The target is ribosomal protein S7 from Prototheca zopfii, a component of the small ribosomal subunit. Its site is a mostly helical surface where hydrophobic side chains lie among polar and charged ones, with neighbouring loops completing the patch.

The target sequence is: MEHVNQNKINLLEIQQIKNKMNPAVLTLNKFINLIMIDGKKTKAIKLFNDALTLLQKRVQLEMQNEKNKNISKSKDVLHIVFQAISNVTPCLEVRKVRRAGTTYLVPAMVSDTRGRGQGIRWIIEAARERRKNKSLSFAQCLAEELYLAANKQGKAREKRKELHNVALANRAFARYRWW

The starting design is a three-helix minibinder of 70 residues: QDEYEKMLEEAQEVLEEGEEAKDKGDKEELEELLIEMIEIYKDVKENVEDEFVRRSAKNFLILFLVMLED

The predicted pose of the binder on its target:
């Protein structure tokens, strides 16, 4: 066996690790891109990382209290973020469809990709609205909205309920789904 | 325990150095830092039983990979 530099990881191994993590990377990349302003991705990553630190502290405090049974028992902060996204991801969408001069609100099942995107947008919007008229950082607001979403609470969860209510109210028009 | 917490501090420093290297456009440094982050992840995965430490190391690697995405 040749004594090659054992501190170096070969290219194949690097690619295998990247492939294993790719689903999480794609979801978080979408999250971070939706936070990003003026193409400043490094700043958005820093804001997101700061929010994760605050979220981790918030969850650790609640685990000591043991009152909140809706939070995952995992200490993995990214697992909590994915739980938050899952809890606010809608199952349905509603699109306007024009037929014979009449516009209908047509409900349908939403794709996983589109639904997750909508859920992420609702979390970010809720964080931005929470920040208004307060001396709170965006990272603090995002951490709190992620915490609430992980507990099936908060404005993002309310947006999901509102969309579902509209879809159900228009269930008779589901036959006009063309997509 | 304290040794593994220092490993997580190192991972945080690697991420921060990566952010600076990205801002400078230093692709060689980014590749070196990615390898360092992967090594931290593997060392923790293979040698640490604490689930918080194991998942934290994985999370730092995921965030580094997100930083590298367009």
């Amino acid at each position: 066996m040749e004594h090659v530099n054992q501190n170096k990881i070969n290219l194949l191994e690097i690619q295998q690790i990247k492939n294993k993590m790719n689903p999480a990377v794609l979801t978080l990349n979408k999250f971070i891109n939706l936070i990003m302003i003026d193409g400043k991705k490094t700043k958005a990553i820093k804001l997101f990382n700061d929010a994760l630190t605050l979220l981790q502290k918030r969850v650790q405090l609640e685990m000591q209290n043991e009152k909140n049974k809706n939070i995952s028992k995992s200490k993995d902060v990214l697992h909590i973020v994915f739980q938050a996204i899952s809890n606010v991801t809608p199952c349905l969408e509603v699109r306007k469809v024009r037929r014979a001069g009449t516009t209908y609100l047509v409900p349908a099942m939403v794709s996983d990709t589109r639904g997750r995107g909508q859920g992420i947008r609702w979390i970010i919007e809720a964080a931005r609205e929470r920040r208004k008229n307060k001396s709170l950082s965006f990272a603090q607001c995002l951490a709190e909205e992620l915490y609430l979403a992980a507990n099936k609470q908060g404005k993002a969860r309310e947006k999901r309920k509102e969309l579902h209510n509209v879809a159900l109210a228009n269930r008779a028009f589901a036959r006009y789904r063309w997509w | 325990q304290d040794e593994y917490e220092k490993m997580l501090e190192e991972a945080q420093e690697v991420l921060e150095e990566g952010e600076e290297a990205k801002d400078k456009g230093d692709k060689e440094e980014l590749e070196e830092l990615l390898i360092e982050m992967i090594e931290i992840y593997k060392d923790v995965k293979e040698n640490v039983e604490d689930e918080f430490v194991r998942r934290s190391a994985k999370n730092f690697l995921i965030l580094f990979l997100v930083m590298l995405e367009d």

The structures and all changes in binding described here are computed predictions, not measurements. Each round applies its edits to the current lead, the best design so far.

Round 1 makes Q12Y/I62V/E69A, and the design is predicted to bind far better. In helix 1, binder Q12 only grazes target N49, whereas tyrosine hydrogen-bonds to it and rests against target K46. In helix 3, the smaller V62 keeps target M21 and L78 but lets go of A24. In the terminal loop, A69 stays against target N29 while losing contact with V25 and a backbone hydrogen bond to K41.

The binder also shifts. Its Y4 and E19 gain hydrogen bonds to target T53 and the K41 backbone, respectively, and its E16 forms a salt bridge with target K46. Helix 2 loses some packing, but binder K45 escapes the like charge of target K20. Better engagement of helix 1 may explain the gain, though no single edit can be credited. All three are carried forward.

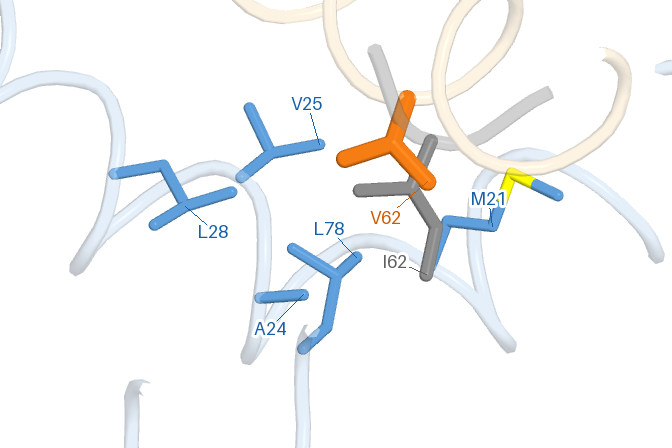
I62V near target M21, V25 and L78, with the old side chain gray, the new one orange and target residues blue. These views use one predicted model apiece and draw its polar contacts as dashes; the text follows the consensus of the predictions, so the two can differ.

Round 2 tries I38S/L65N/V66R, which ranks far worse. In the current lead, I38 in helix 2 lies against target I14 and I17. In helix 3, L65 covers target V25, and V66 nestles among target V25, L28, N29 and I32. The variant cannot be placed reliably, so its contacts are unknown. Polar or charged groups at these largely hydrophobic positions probably give up water without finding suitable partners.

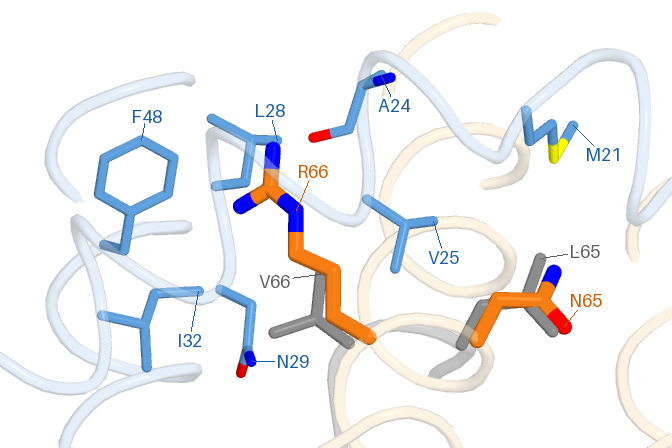
V66R and L65N, overlaid on the lead's pose, near target V25, L28, N29 and I32.

Round 3 tests V66H alone, and it is expected to reduce affinity greatly. Binder V66 fills its niche with a compact, branched side chain while its backbone hydrogen-bonds to target K41. With histidine, no dependable binding arrangement emerges. The larger, more polar ring probably fits the niche poorly.

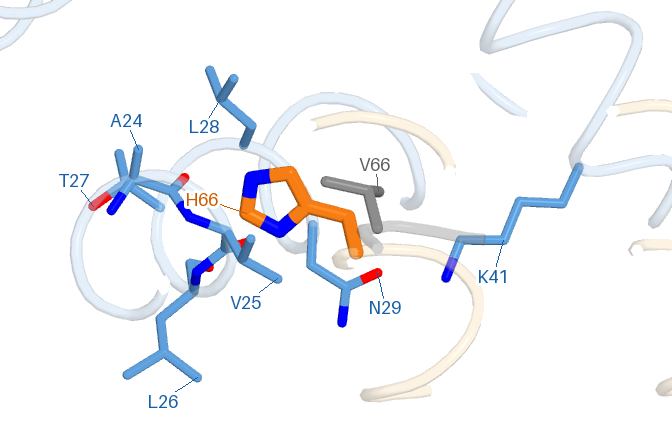
V66H, overlaid on the lead's pose, near target V25, L28, N29 and K41.

With L15K/I38L/D70N, round 4 is predicted to bind far worse. In the current lead, L15 in helix 1 brushes target T42 and I45, I38 meets target I14 and I17, and the terminal D70 has a hydrogen bond to target N29 and a salt bridge to target K41. The variant's position is uncertain. Removing an acid and adding a lysine near a lysine-rich patch may be unfavourable, but the altered branching at position 38 could also contribute.

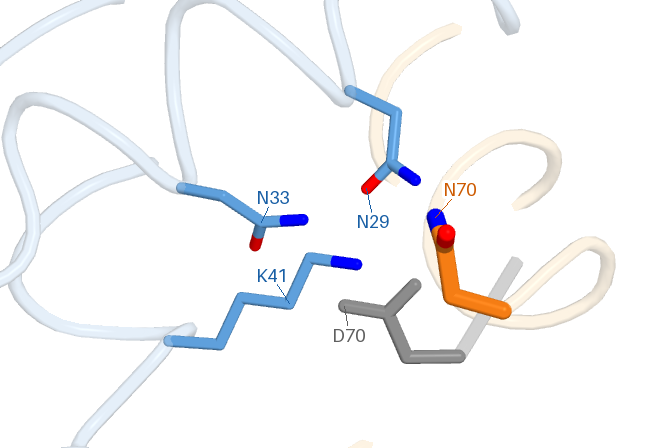
D70N, overlaid on the lead's pose, near target N29, N33 and K41.

Round 5 makes V66A and ranks far worse, with no trustworthy placement on the target. Alanine is nonpolar and favours helices, but it lacks the branches with which valine reaches target V25, L28, N29 and I32. Taken with the histidine result, this suggests that the niche needs a close fit in size as well as chemistry.

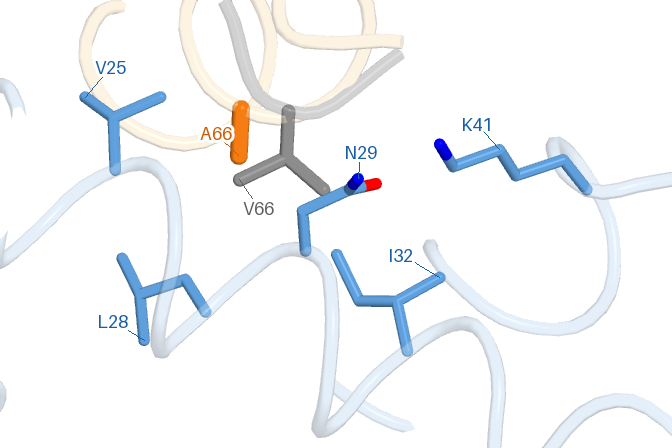
V66A beside target V25, L28, N29 and I32.

In round 6, L8Q/E16A/I38M leaves predicted binding about the same. In helix 1, Q8 loses leucine's faint contact with target N49, and A16 gives up both target T42 and the salt bridge to K46. Binder M38 retains target I17 but not I14. Elsewhere, binder F52 and N59 gain hydrogen bonds to target Q56, while contacts with target E13, T53 and L78 lapse. Gains may offset losses, and the salt bridge from position 16 appears dispensable. The current lead stays.

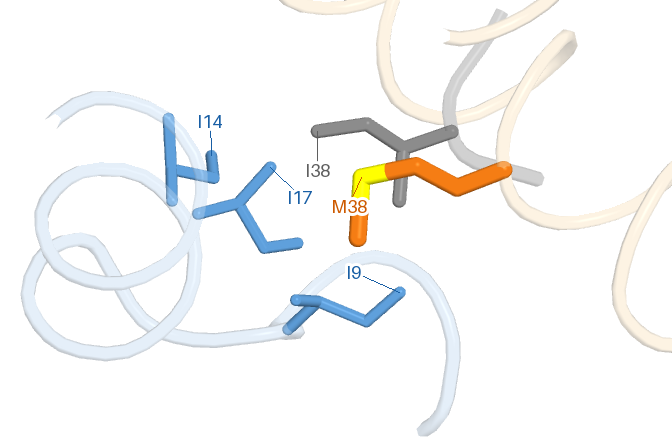
I38M beside target I9, I14 and I17.

Round 7 introduces F52K, which is predicted to bind far worse. At the start of helix 3, binder F52 lies across target T53, Q56 and K57. These residues are polar, but their carbon atoms offer a surface for an aromatic ring. The lysine variant finds no convincing pose, perhaps because it loses that broad face and brings a positive charge near target K57.

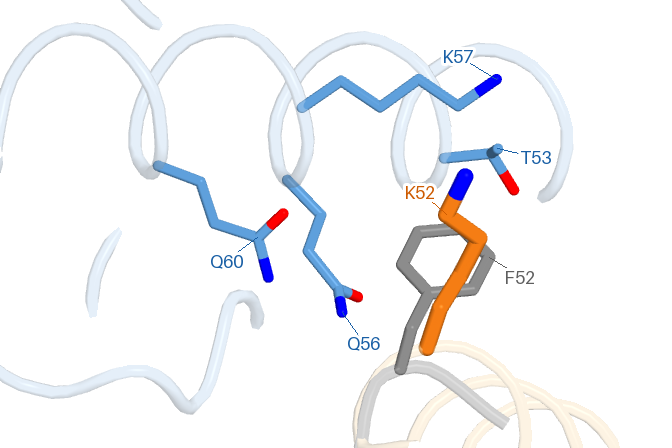
F52K, overlaid on the lead's pose, near target T53, Q56, K57 and Q60.

L63S, in round 8, is expected to reduce affinity sharply. From the middle of helix 3, binder L63 presses against target I45 and N49. Serine is probably too short and polar to cover that surface, and it also supports a helix less well. The variant's contacts cannot be assigned with confidence.

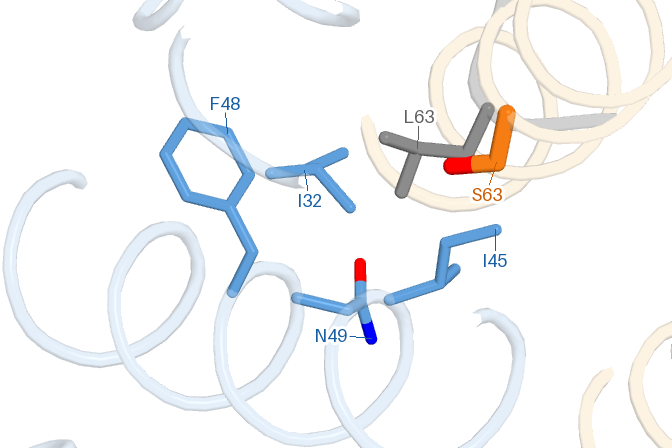
L63S, overlaid on the lead's pose, near target I32, I45, F48 and N49.

Round 9 combines E16Q/F52Y/F60L, and the result ranks far worse. The edits neutralise the partner of target K46, add a hydroxyl to the ring lying on target T53, Q56 and K57, and shrink a helix 3 side chain that touches target N49. No reliable complex is available to show what replaces those contacts. Since round 6 tolerates losing the charge of binder E16, the aromatic edits are likelier causes, but they cannot be separated.

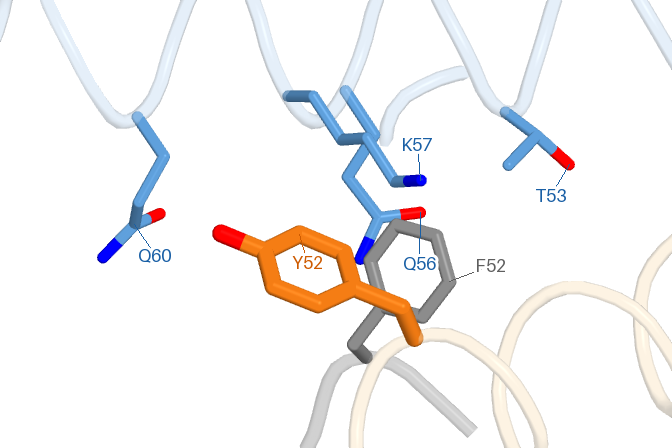
F52Y beside target T53, Q56, K57 and Q60.

Round 10 tries E19Y/S56Q/D70E and is predicted to bind far worse. In helix 1 of the current lead, E19 touches target K40 and hydrogen-bonds to target T42 and the backbone of K41 and T42. Binder S56, in helix 3, has no lasting contact, while D70 engages target N29 and K41. Tyrosine is unlikely to reproduce the carboxylate's hydrogen bonds, although the variant's placement is unresolved and either of the other lengthened side chains could share the blame.

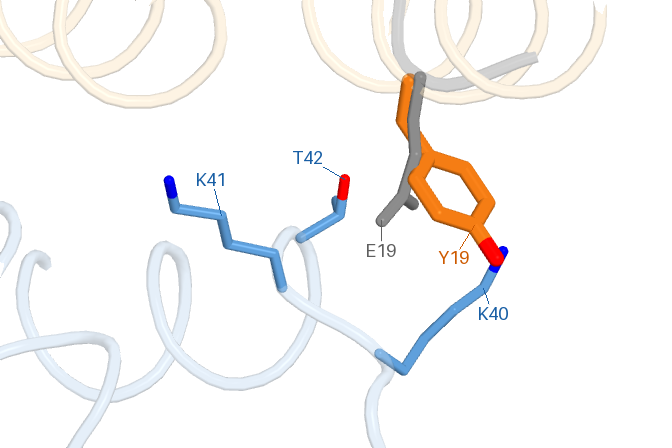
E19Y, overlaid on the lead's pose, near target K40, K41 and T42.

In round 11, I38M/S56N/L65W ranks far worse and yields no credible pose. Methionine at binder position 38 is tolerated in round 6, which points toward the other edits. Tryptophan may be too bulky where binder L65 meets target V25, and asparagine may disturb helix 3 even though S56 has no steady partner on the target.

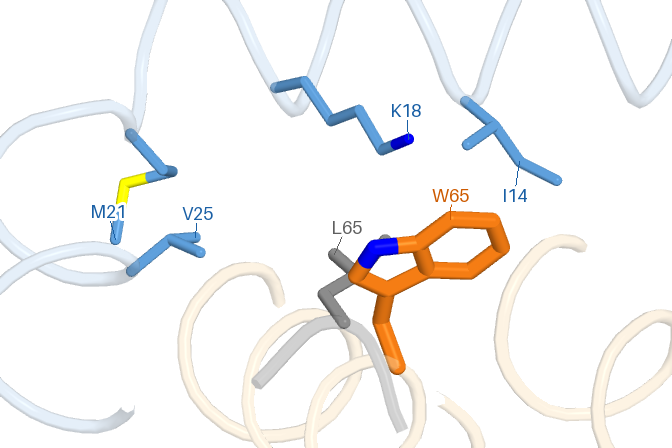
L65W beside target I14, K18, M21 and V25.

Round 12 makes L8R, which is expected to enhance affinity. Where leucine grazes target N49, arginine lightly touches target D50. Binder Y12 also gains a hydrogen bond to that aspartate, and binder E16 settles against target K46. A positive charge near the acid plausibly helps, something the neutral glutamine of round 6 cannot offer, though the direct contact is faint. L8R joins the current lead.

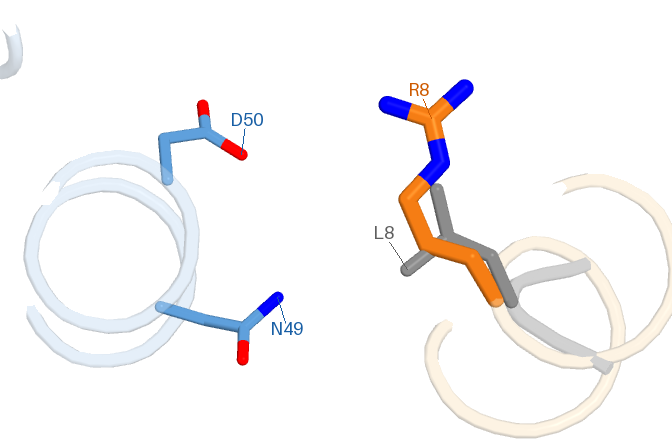
L8R beside target N49 and D50.

Round 13 applies V48I/R55Q/K58Y, and the design is predicted to bind better. In helix 3, R55 touches target K75 and hydrogen-bonds to its backbone, whereas Q55 lies against target Q56, D76 and V77 and hydrogen-bonds to D76. Binder position 58 trades a salt bridge with target D76 for a tyrosine resting on target M21 and L78, nonpolar side chains that suit a ring. Binder loop position 48 makes no steady contact before or after.

Elsewhere, binder R8 forms a salt bridge with target D50, L15 meets target T42, and S56 hydrogen-bonds to target Q56. Binder Y4 and F52 lose target T53, and Y12 loses its bond to target D50. Improved packing along helix 3 is a reasonable explanation, but the edits are not tested separately. All three are kept.

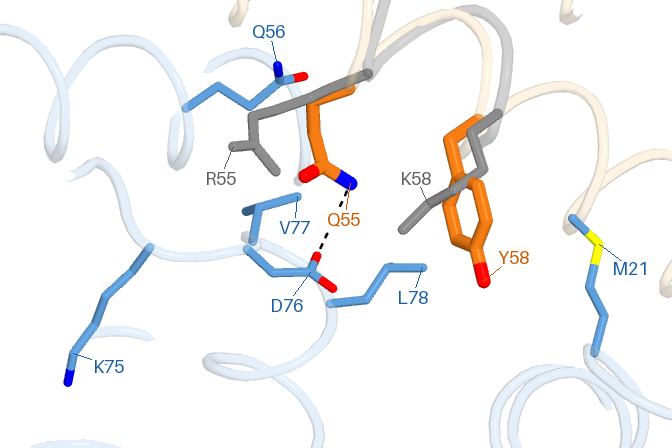
R55Q and K58Y beside target M21, Q56, K75, D76, V77 and L78.

With M67L, round 14 ranks about the same. At the end of helix 3, methionine touches target I45, while leucine reaches target K41 and T42 as well. However, binder L15 and E16 lose their packing against target T42 and K46, which may cancel the local gain. The edit is not kept.

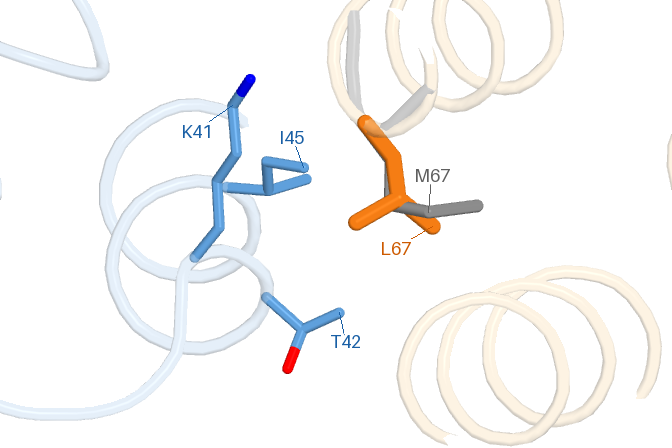
M67L beside target K41, T42 and I45.

Round 15 tests N59S, which is predicted to bind worse. In helix 3, binder N59 sits against target L52 and L78, but serine only skims these and V77. Binder Q55 also loses target V77 and its hydrogen bond to D76. New contacts with target T53 and I45 apparently fail to make up for the shorter reach, and the current lead keeps asparagine.

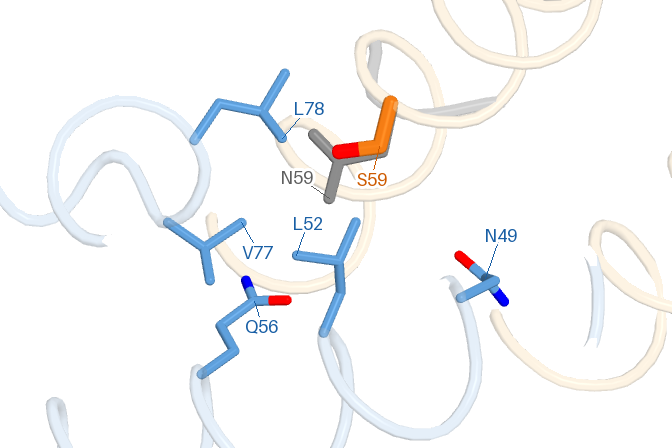
N59S beside target L52, V77 and L78.

Round 16 makes E16D/I35V/M67L, and expected affinity is essentially unchanged. Binder D16 preserves the salt bridge to target K46 but loses glutamate's packing. In helix 2, I35 rests on target I14, whereas V35 only brushes target I9 and I14. Binder L67 again adds target K41 and T42, while L15 loses T42. New hydrogen bonds from binder Y4 and Y12 may balance the losses. These edits are not carried forward.

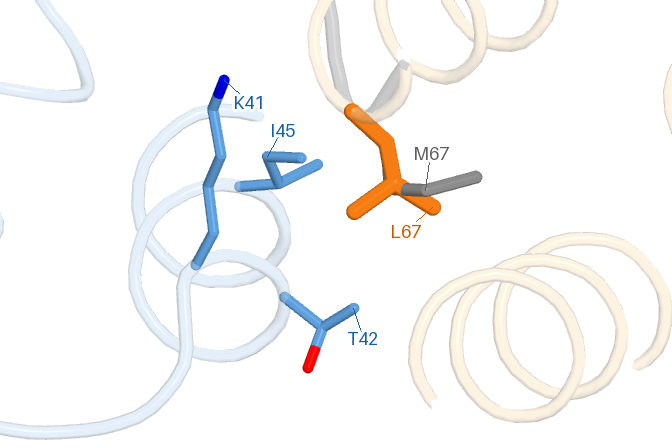
M67L, as part of E16D/I35V/M67L, beside target K41, T42 and I45.

The best design overall is that of round 13, carrying L8R/Q12Y/V48I/R55Q/K58Y/I62V/E69A. It is predicted to bind far better than the starting design, and its interface is modelled with confidence.

Its sequence is: QDEYEKMREEAYEVLEEGEEAKDKGDKEELEELLIEMIEIYKDVKENIEDEFVRQSAYNFLVLFLVMLAD

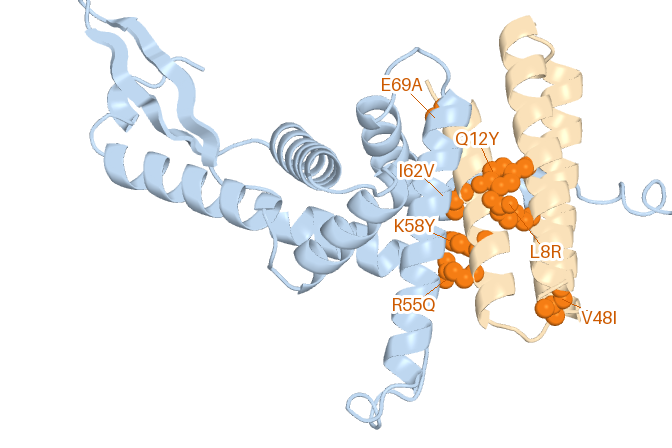
The whole final complex, with the target pale blue, the binder pale orange and side chains that differ from the start as orange spheres.

The predictions favour a binder whose helix 3 fits closely against the target. The single edits support a compact, branched V66 among target V25, L28, N29 and I32, a hydrophobic L63 against target I45 and N49, and an aromatic F52 over target Q56 and K57. Binder position 59 does better with asparagine's reach toward target L52 and L78 than with serine. Binder Q55, Y58 and V62 suit the region around target M21 and the D76 to L78 loop, although their support comes from combined edits.

On helix 1, the predictions favour polar partners: binder R8 near target D50 and, less directly tested, Y12 beside target K46 and N49 and E19 at target T42. Binder positions 16, 35, 38 and 67 accept some substitutions with little predicted change. The clearest things to avoid are histidine or alanine at position 66, serine at 59 or 63, and lysine at 52. Edits to binder L15, E19, S56, F60, L65 and D70 also deserve caution, since they appear only in combinations predicted to bind far worse.